The target is the lactose/cellobiose PTS transporter subunit IIB from Bacillota.

Target sequence: MKKIMLVCSAGMSTSLLVKKMQVAALDQGKQVEIFAIAESEVKNHTDVNAVLLGPQVRFLLGKITDMLAKNSIPVEVIGSVNYGTMNGDAVLKQAYEIMKE

Starting nanobody, numbered sequentially along the chain: QVQLVESGGGLVQAGDSLRLACAASGITSGIQVFGWFRQAPGKEREYIARIEVSDGTAYYADSVKGRYTISRDNAKNTAYLQMNSLKPEDTANYYCAAIRLPITRSAVVATNYWGQGTQVTVSS

A model of the two together, with the target as the first chain:
């Protein structure tokens, strides 16, 4: 089962984005776990297949990429339009593209 | 943990109706979506329908639109699939799924859960 980790600053929209991503996964018949955490928790979750950063924490891209490099975990910043519009389908697609799927 | 158990499958004739039920048990708080899927022998799993627990808004795949109705009973943590005008091509193992989305101080986690399936066989 694939695991997608989002690293986002605090905000009321994070749970909605996660839900919309999981609805898109369900509609596609994909078994996936999707979760969002603060940066301070990233080191506790090295058993993930992809990491997407919210645009507000873009400045962490280098740090988190370096932290996860030994596990070969891809890290990318969520497209700001897709994040701002809560486009769960597009964000899910981005996650799968950076994982070899 | 969430457990989903499907029931109501069986052998029927073309043109008949069946009602499937999916009962959720365990830690059911935070279930926000139920869905139904099917898989015929040798084919890939096919999306059928899903329903929002909060307001009952339902969505359907084109292959079953107009013949199937998804509903839920929040008091029983149960989703239903009413299947009408059944055809031999509806023969499949029917699976229930659910999305649970608990929110804690430190994380938002969305997990989908799947039942074991119930067989529906439609003879011509």
């Amino acid at each position: 089962m694939k695991k997608i980790m989002l690293v986002c600053s605090a905000g009321m929209s994070t749970s909605l984005l996660v839900k919309k991503m999981q609805v898109a996964a369900l509609d596609q018949g994909k078994q996936v776990e999707i979760f969002a955490i603060a940066e301070s928790e990233v080191k506790n979750h090295t058993d993930v297949n992809a990491v997407l950063l919210g645009p507000q924490v873009r400045f962490l891209l280098g740090k988190i990429t370096d932290m996860l490099a030994k596990n070969s975990i891809p890290v990318e910043v969520i497209g700001s339009v897709n994040y701002g519009t809560m486009n769960g389908d597009a964000v899910l697609k981005q996650a799968y593209e950076i994982m070899k799927e | 943990q969430v457990q989903l158990v499907e029931s109501g499958g069986g052998l029927v004739q073309a043109g008949d109706s069946l009602r499937l039920a999916c009962a959720a048990s365990g830690i059911t708080s935070g279930i926000q979506v139920f869905g139904w899927f099917r898989q015929a022998p040798g084919k890939e799993r096919e999306y059928i329908a899903r329903i929002e627990v909060s307001d009952g808004t339902a969505y359907y795949a084109d292959s079953v639109k107009g013949r199937y109705t998804i509903s839920r009973d929040n008091a029983k943590n149960t989703a239903y699939l009413q299947m009408n005008s059944l055809k031999p091509e509806d023969t499949a193992n029917y699976y229930c799924a659910a999305i649970r989305l608990p929110i804690t101080r430190s994380a938002v986690v969305a997990t989908n859960y799947w039942g074991q399936g119930t067989q529906v066989t439609v003879s011509s």

Every structure and outcome here is a computed prediction, not a lab measurement.

## Variant 1: T111N

Binder residue T111, in CDR3, only grazes target Q22 and E33. The prediction for T111N is a probable improvement.

N111 settles against target E33, which lies on a strand. The amide probably reaches this acidic side chain more easily than the short, branched threonine does. This variant becomes the parent.

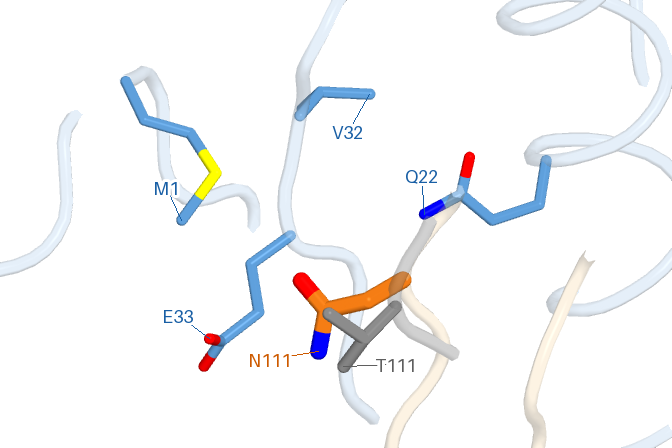
T111N near target M1, Q22, V32 and E33, with the old side chain gray, the new one orange and target residues blue. Throughout, dashed lines are the polar contacts of just the one model drawn; the text follows the consensus of the predictions, so the two can differ.

## Variant 2: E52D/A110E

In CDR2, E52 forms a salt bridge with target K19. In CDR3, A110 rests against target Q22 and uses its backbone to hydrogen-bond with Q22 and the backbone of I34. With E52D/A110E on the binder, predicted binding is far down against the parent.

No reliable binding pose emerges, so there are no new contacts to read. Aspartate may be too short for the salt bridge, or glutamate too large where the backbones meet. Neither substitution is kept.

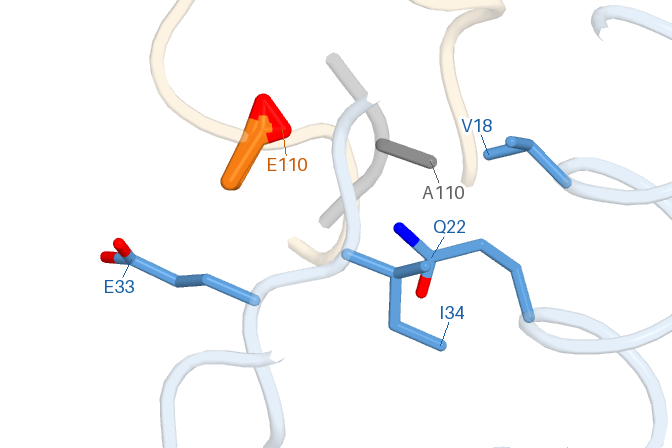
A110E with target V18, Q22, E33 and I34.

## Variant 3: S106R/N111L

S106 in CDR3 brushes target A36, I37 and A38, while binder N111 lies against target E33. Following S106R/N111L, the complex is predicted to be less stable.

R106 makes only glancing contacts. L111 still touches target E33, but binder V109 no longer does. Leucine is plausibly a poorer neighbor for a carboxylate, although the arginine could also be responsible. The parent stays.

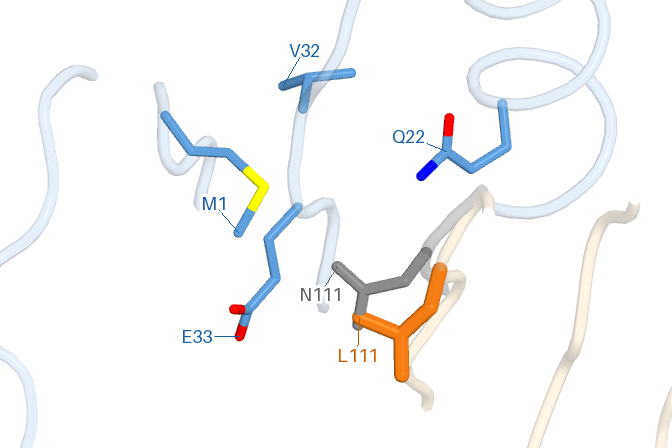
N111L with target M1, Q22, V32 and E33.

## Variant 4: S54G

S54 sits in CDR2 and has no consistent contact with the target. Basically, S54G moves predicted binding neither up nor down.

The glycine doesn't engage the target either, which suggests that the serine hydroxyl contributes little to the interface. The substitution is not carried forward.

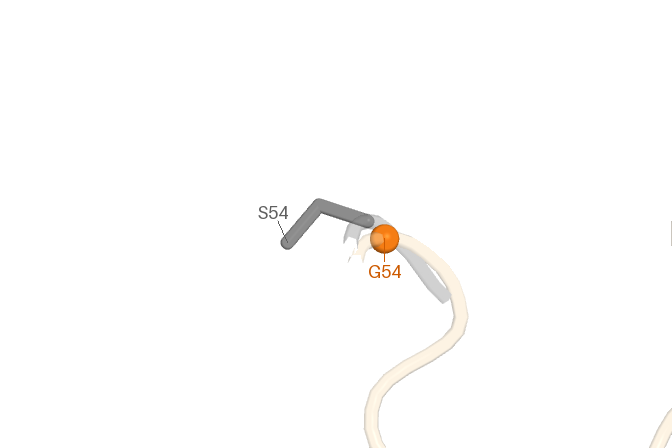
S54G, with no target residue close enough to draw.

## Variant 5: V109M/A110Y

Binder V109 lies across target E33 and F35, and its neighbor A110 touches target Q22 and pairs with the I34 backbone. For the V109M/A110Y variant, the modelled interface binds far worse.

The nanobody shifts its pose. M109 only skims target S15, I34 and F35, and Y110 finds no lasting partner, so the backbone bond to I34 is gone. Binder A97 and V108 also come away from target L26 and S15, respectively. A likely explanation is that tyrosine cannot fit the alanine's space, though methionine may contribute. Both are dropped.

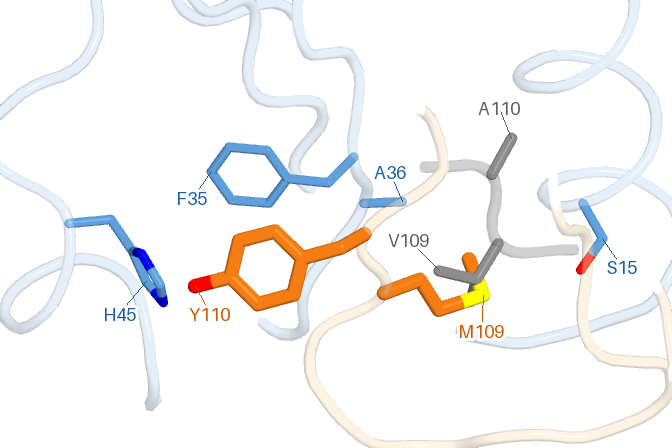
V109M/A110Y, with the old binder laid onto the new pose, near target S15, F35, A36 and H45.

## Variant 6: L101I/P102V

In CDR3, L101 leans on V18 and K19 of the target helix, while P102 makes no regular contact. The computed verdict on L101I/P102V is a probable improvement, and a large one.

I101 keeps only target K19, and V102 still has no steady partner, so the contacts don't explain the gain. Replacing proline and introducing β-branched residues may favor a better loop shape, but neither substitution can be credited separately. Both enter the parent.

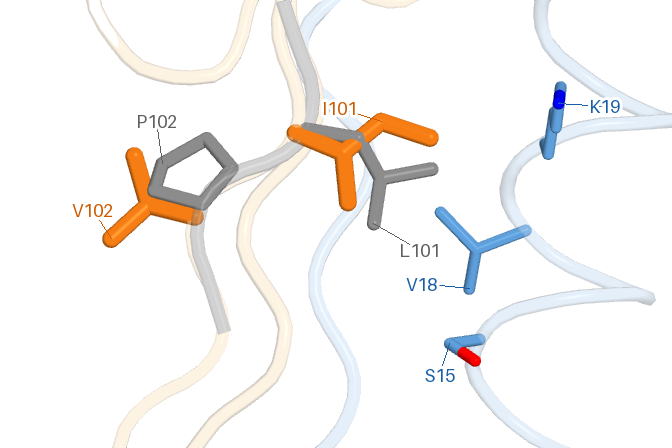
L101I/P102V with target S15, V18 and K19.

## Variant 7: A97G/I99V

At the start of CDR3, A97 touches target L26, and I99 covers target Q22, V23 and L26. With A97G/I99V, expected binding is up relative to the parent.

V99 reaches the same helix residues with a smaller side chain, and G97 hardly meets L26. Elsewhere, binder Q32 gains packing against target K19, and binder R50 regains the salt bridge to target D27 seen in the starting design. Binder A110 and N112 give up hydrogen bonds to target Q22. Trimming the pair may let the helix seat more comfortably. This is the new parent.

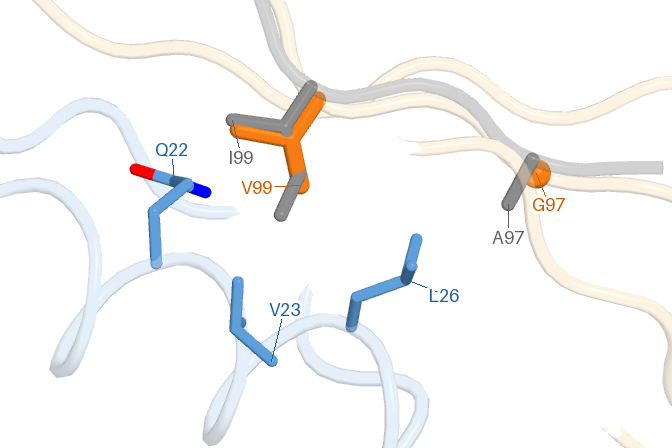
A97G/I99V with target Q22, V23 and L26.

## Variant 8: V99L/A110N

Binder V99 spans target Q22, V23 and L26, and A110 sits against target Q22 while bonding to the I34 backbone. Following V99L/A110N, the modelled complex is much less stable.

L99 retains only Q22. N110 touches target V18 and hydrogen-bonds to Q22 and the I34 backbone, but the backbone-to-backbone pairing is lost, as is binder N111's hold on target E33. New hydrogen bonds apparently cannot make up for a disturbed fit along the helix and strand. Either substitution could be the cause, and the parent is unchanged.

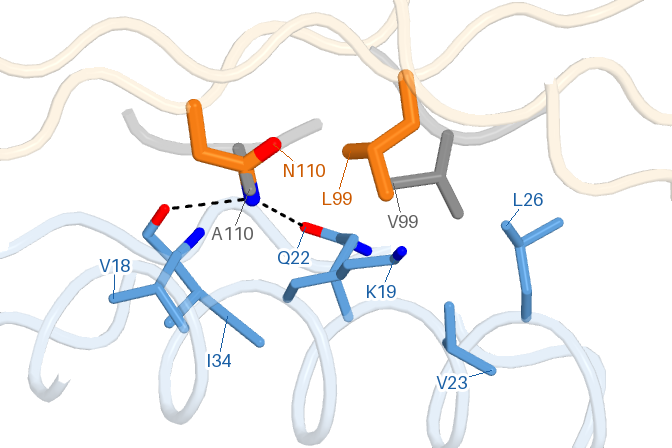
V99L/A110N with target V18, K19, Q22, V23, L26 and I34.

## Variant 9: G35N

G35, in CDR1, makes only faint contact with target L26. In effect, G35N leaves predicted binding about where it is.

N35 presses against target L26 and hydrogen-bonds to D27, and binder W114 picks up target K30 and Q31. However, framework residue F37 loses its contact with that same L26 and D27. This looks like an even trade, and the parent keeps glycine.

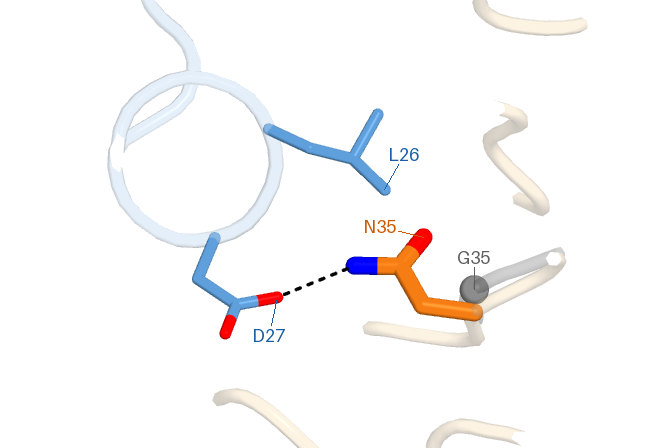
G35N with target L26 and D27.

## Variant 10: I101L/N112V

Binder I101 rests on target K19. N112, late in CDR3, touches target Q22, hydrogen-bonds to the K30 backbone and bonds through its own backbone to Q31. The I101L/N112V interface is predicted to bind worse.

L101 only brushes the helix, and binder Q32 loses its hydrogen bond to target K19. V112 adds contact with target L26 but has no polar side chain to bond with K30. Either loss could matter, so this doesn't isolate the value of isoleucine at 101. Neither change is kept.

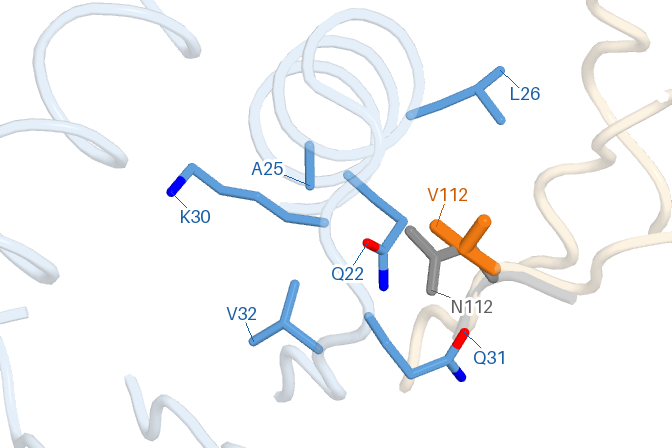
N112V with target Q22, A25, L26, K30, Q31 and V32.

## Variant 11: G35F/N112P

Binder G35 is just within reach of target L26, and N112 ties CDR3 to the target loop at K30 and Q31. G35F/N112P comes out as a probable impairment, predicted to be large.

F35 meets target V23 and L26, while binder V99 loses V23 and binder F37 loses target D27. P112 touches target Q22 and L26, but the bonds to the loop vanish, as might be expected of a residue with no hydrogen-bond donor. The phenyl ring may also crowd its neighbors. The parent stands.

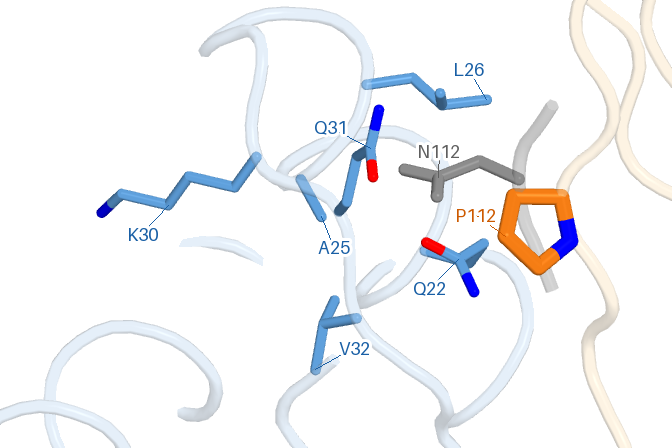
N112P with target Q22, A25, L26, K30, Q31 and V32.

## Variant 12: V33G/G35I

In CDR1, V33 lightly touches target K19, V23 and L26, and G35 grazes L26. Basically, V33G/G35I pushes computed binding sharply downward.

G33 falls out of contact, and I35 presses on target L26 and D27. Binder Q32 lets go of target K19, and binder F37 lets go of L26. Removing bulk at one position and adding it at the other may tilt the helix against the nanobody. The pair is discarded.

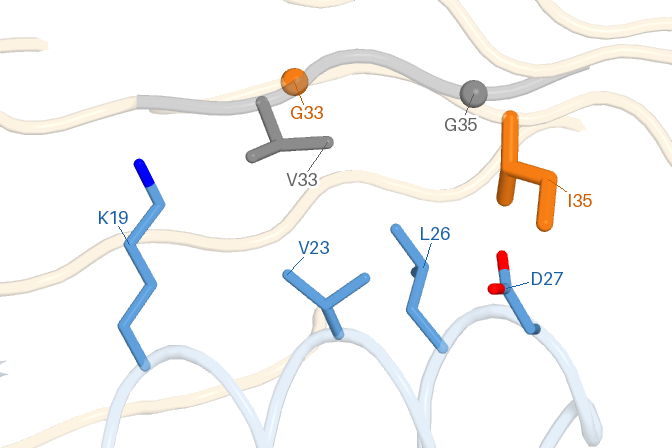
V33G/G35I with target K19, V23, L26 and D27.

## Variant 13: V109N/N111K

Binder V109 contacts target E33 and F35, and in the current parent N111 both touches and hydrogen-bonds to E33. For V109N/N111K, the interface is expected to bind worse.

N109 keeps the valine's partners and adds a hydrogen bond to E33. K111 forms no salt bridge with that glutamate, and instead lies against target M1, with a backbone bond to target Q22. The lysine may be too long to use the nearby charge, and asparagine may suit the target's F35 ring less well than valine. Neither is retained.

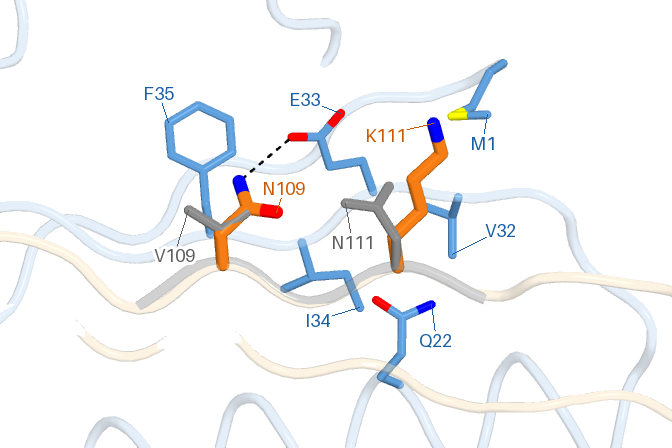
V109N/N111K with target M1, Q22, V32, E33, I34 and F35.

## Variant 14: N112L

Binder N112, which touches target Q22 and bonds to K30 and Q31, now changes alone. With N112L, predicted binding is down from the parent.

L112 spreads over target Q22, A25 and L26 but gives up the bonds to the loop. Binder V109 and N111 also lose target E33. Extra hydrophobic contact here seems to be worth less than the polar anchoring that asparagine provides, so N112 stays.

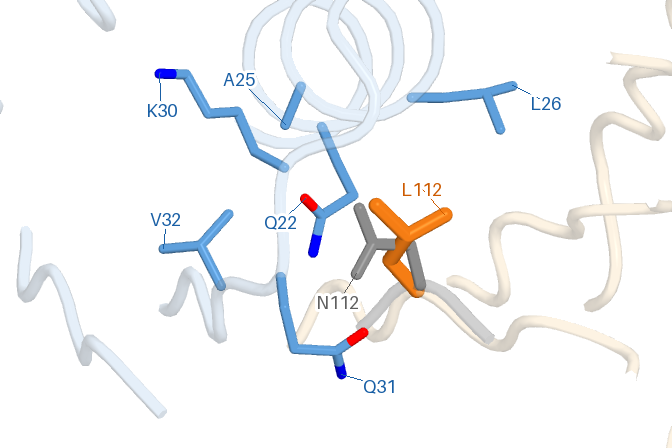
N112L with target Q22, A25, L26, K30, Q31 and V32.

## Variant 15: V108T/N111L

V108 in CDR3 nestles against target S15 and V18 and pairs with the A36 backbone, while binder N111 hydrogen-bonds to target E33. The prediction for V108T/N111L is a probable impairment.

T108 preserves the valine's contacts, and L111 touches E33 without bonding to it. Leucine at 111 also features in variant 3, which points toward the missing amide, though a hydroxyl beside target V18 may carry its own cost. The parent is retained.

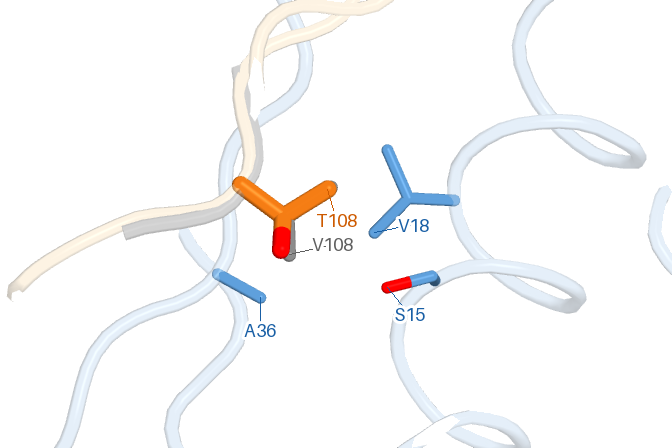
V108T with target S15, V18 and A36.

## Variant 16: G35Y/S106A

Binder G35 has marginal contact with target L26, as S106 does with target A36, I37 and A38. Following G35Y/S106A, the complex is computed to be far less stable.

A106 stays peripheral. Y35 lies on target L26, while binder F37 loses target L26 and D27, and binder V99 loses target V23. Crowding by the ring is the likelier cause, although it isn't tested alone. G35N costs F37 the same contacts without a penalty, so that loss cannot be the whole explanation. Neither substitution is kept.

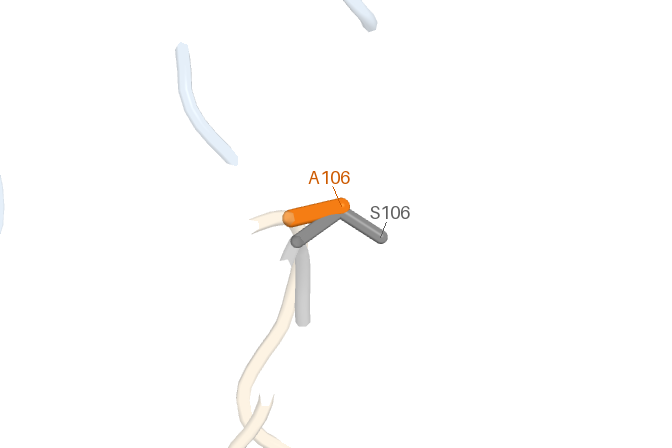
S106A, with no target residue close enough to draw.

## The resulting design

The best design is variant 7, which carries A97G/I99V/L101I/P102V/T111N. It is predicted to bind far better than the starting nanobody, and its interface is modelled with confidence.

Final sequence: QVQLVESGGGLVQAGDSLRLACAASGITSGIQVFGWFRQAPGKEREYIARIEVSDGTAYYADSVKGRYTISRDNAKNTAYLQMNSLKPEDTANYYCGAVRIVITRSAVVANNYWGQGTQVTVSS

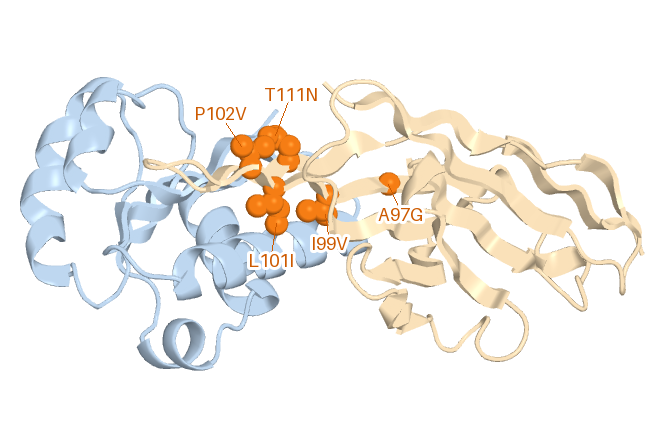
The whole final complex, with the target pale blue, the binder pale orange and the side chains that differ from the start as orange spheres.

Along the target's strand, the predictions favor a CDR3 that pairs backbone to backbone, with binder V108 opposite target A36 and binder A110 opposite target I34. Position 110 appears to need a small side chain, since the variants with glutamate, tyrosine or asparagine there all fare far worse, though each carries a second substitution. Valines at 108 and 109 supply nonpolar contact. Asparagine is favored at 111 for target E33, and at 112 for the target loop at K30 and Q31.

Against the target's helix, they favor compact residues: binder G97 with V99 near target L26, and I101 with V102 near target K19. Framework F37 and W114 also cover L26. The helix's charges have matching partners, with binder E52 and Q32 meeting target K19 and binder R50 meeting target D27.

The predictions argue against large hydrophobic residues at binder position 35, bulk at 110, and nonpolar replacements for the amides at 111 and 112. On this surface, a new contact seldom helps when it displaces the neighbors' packing or breaks the backbone pairing.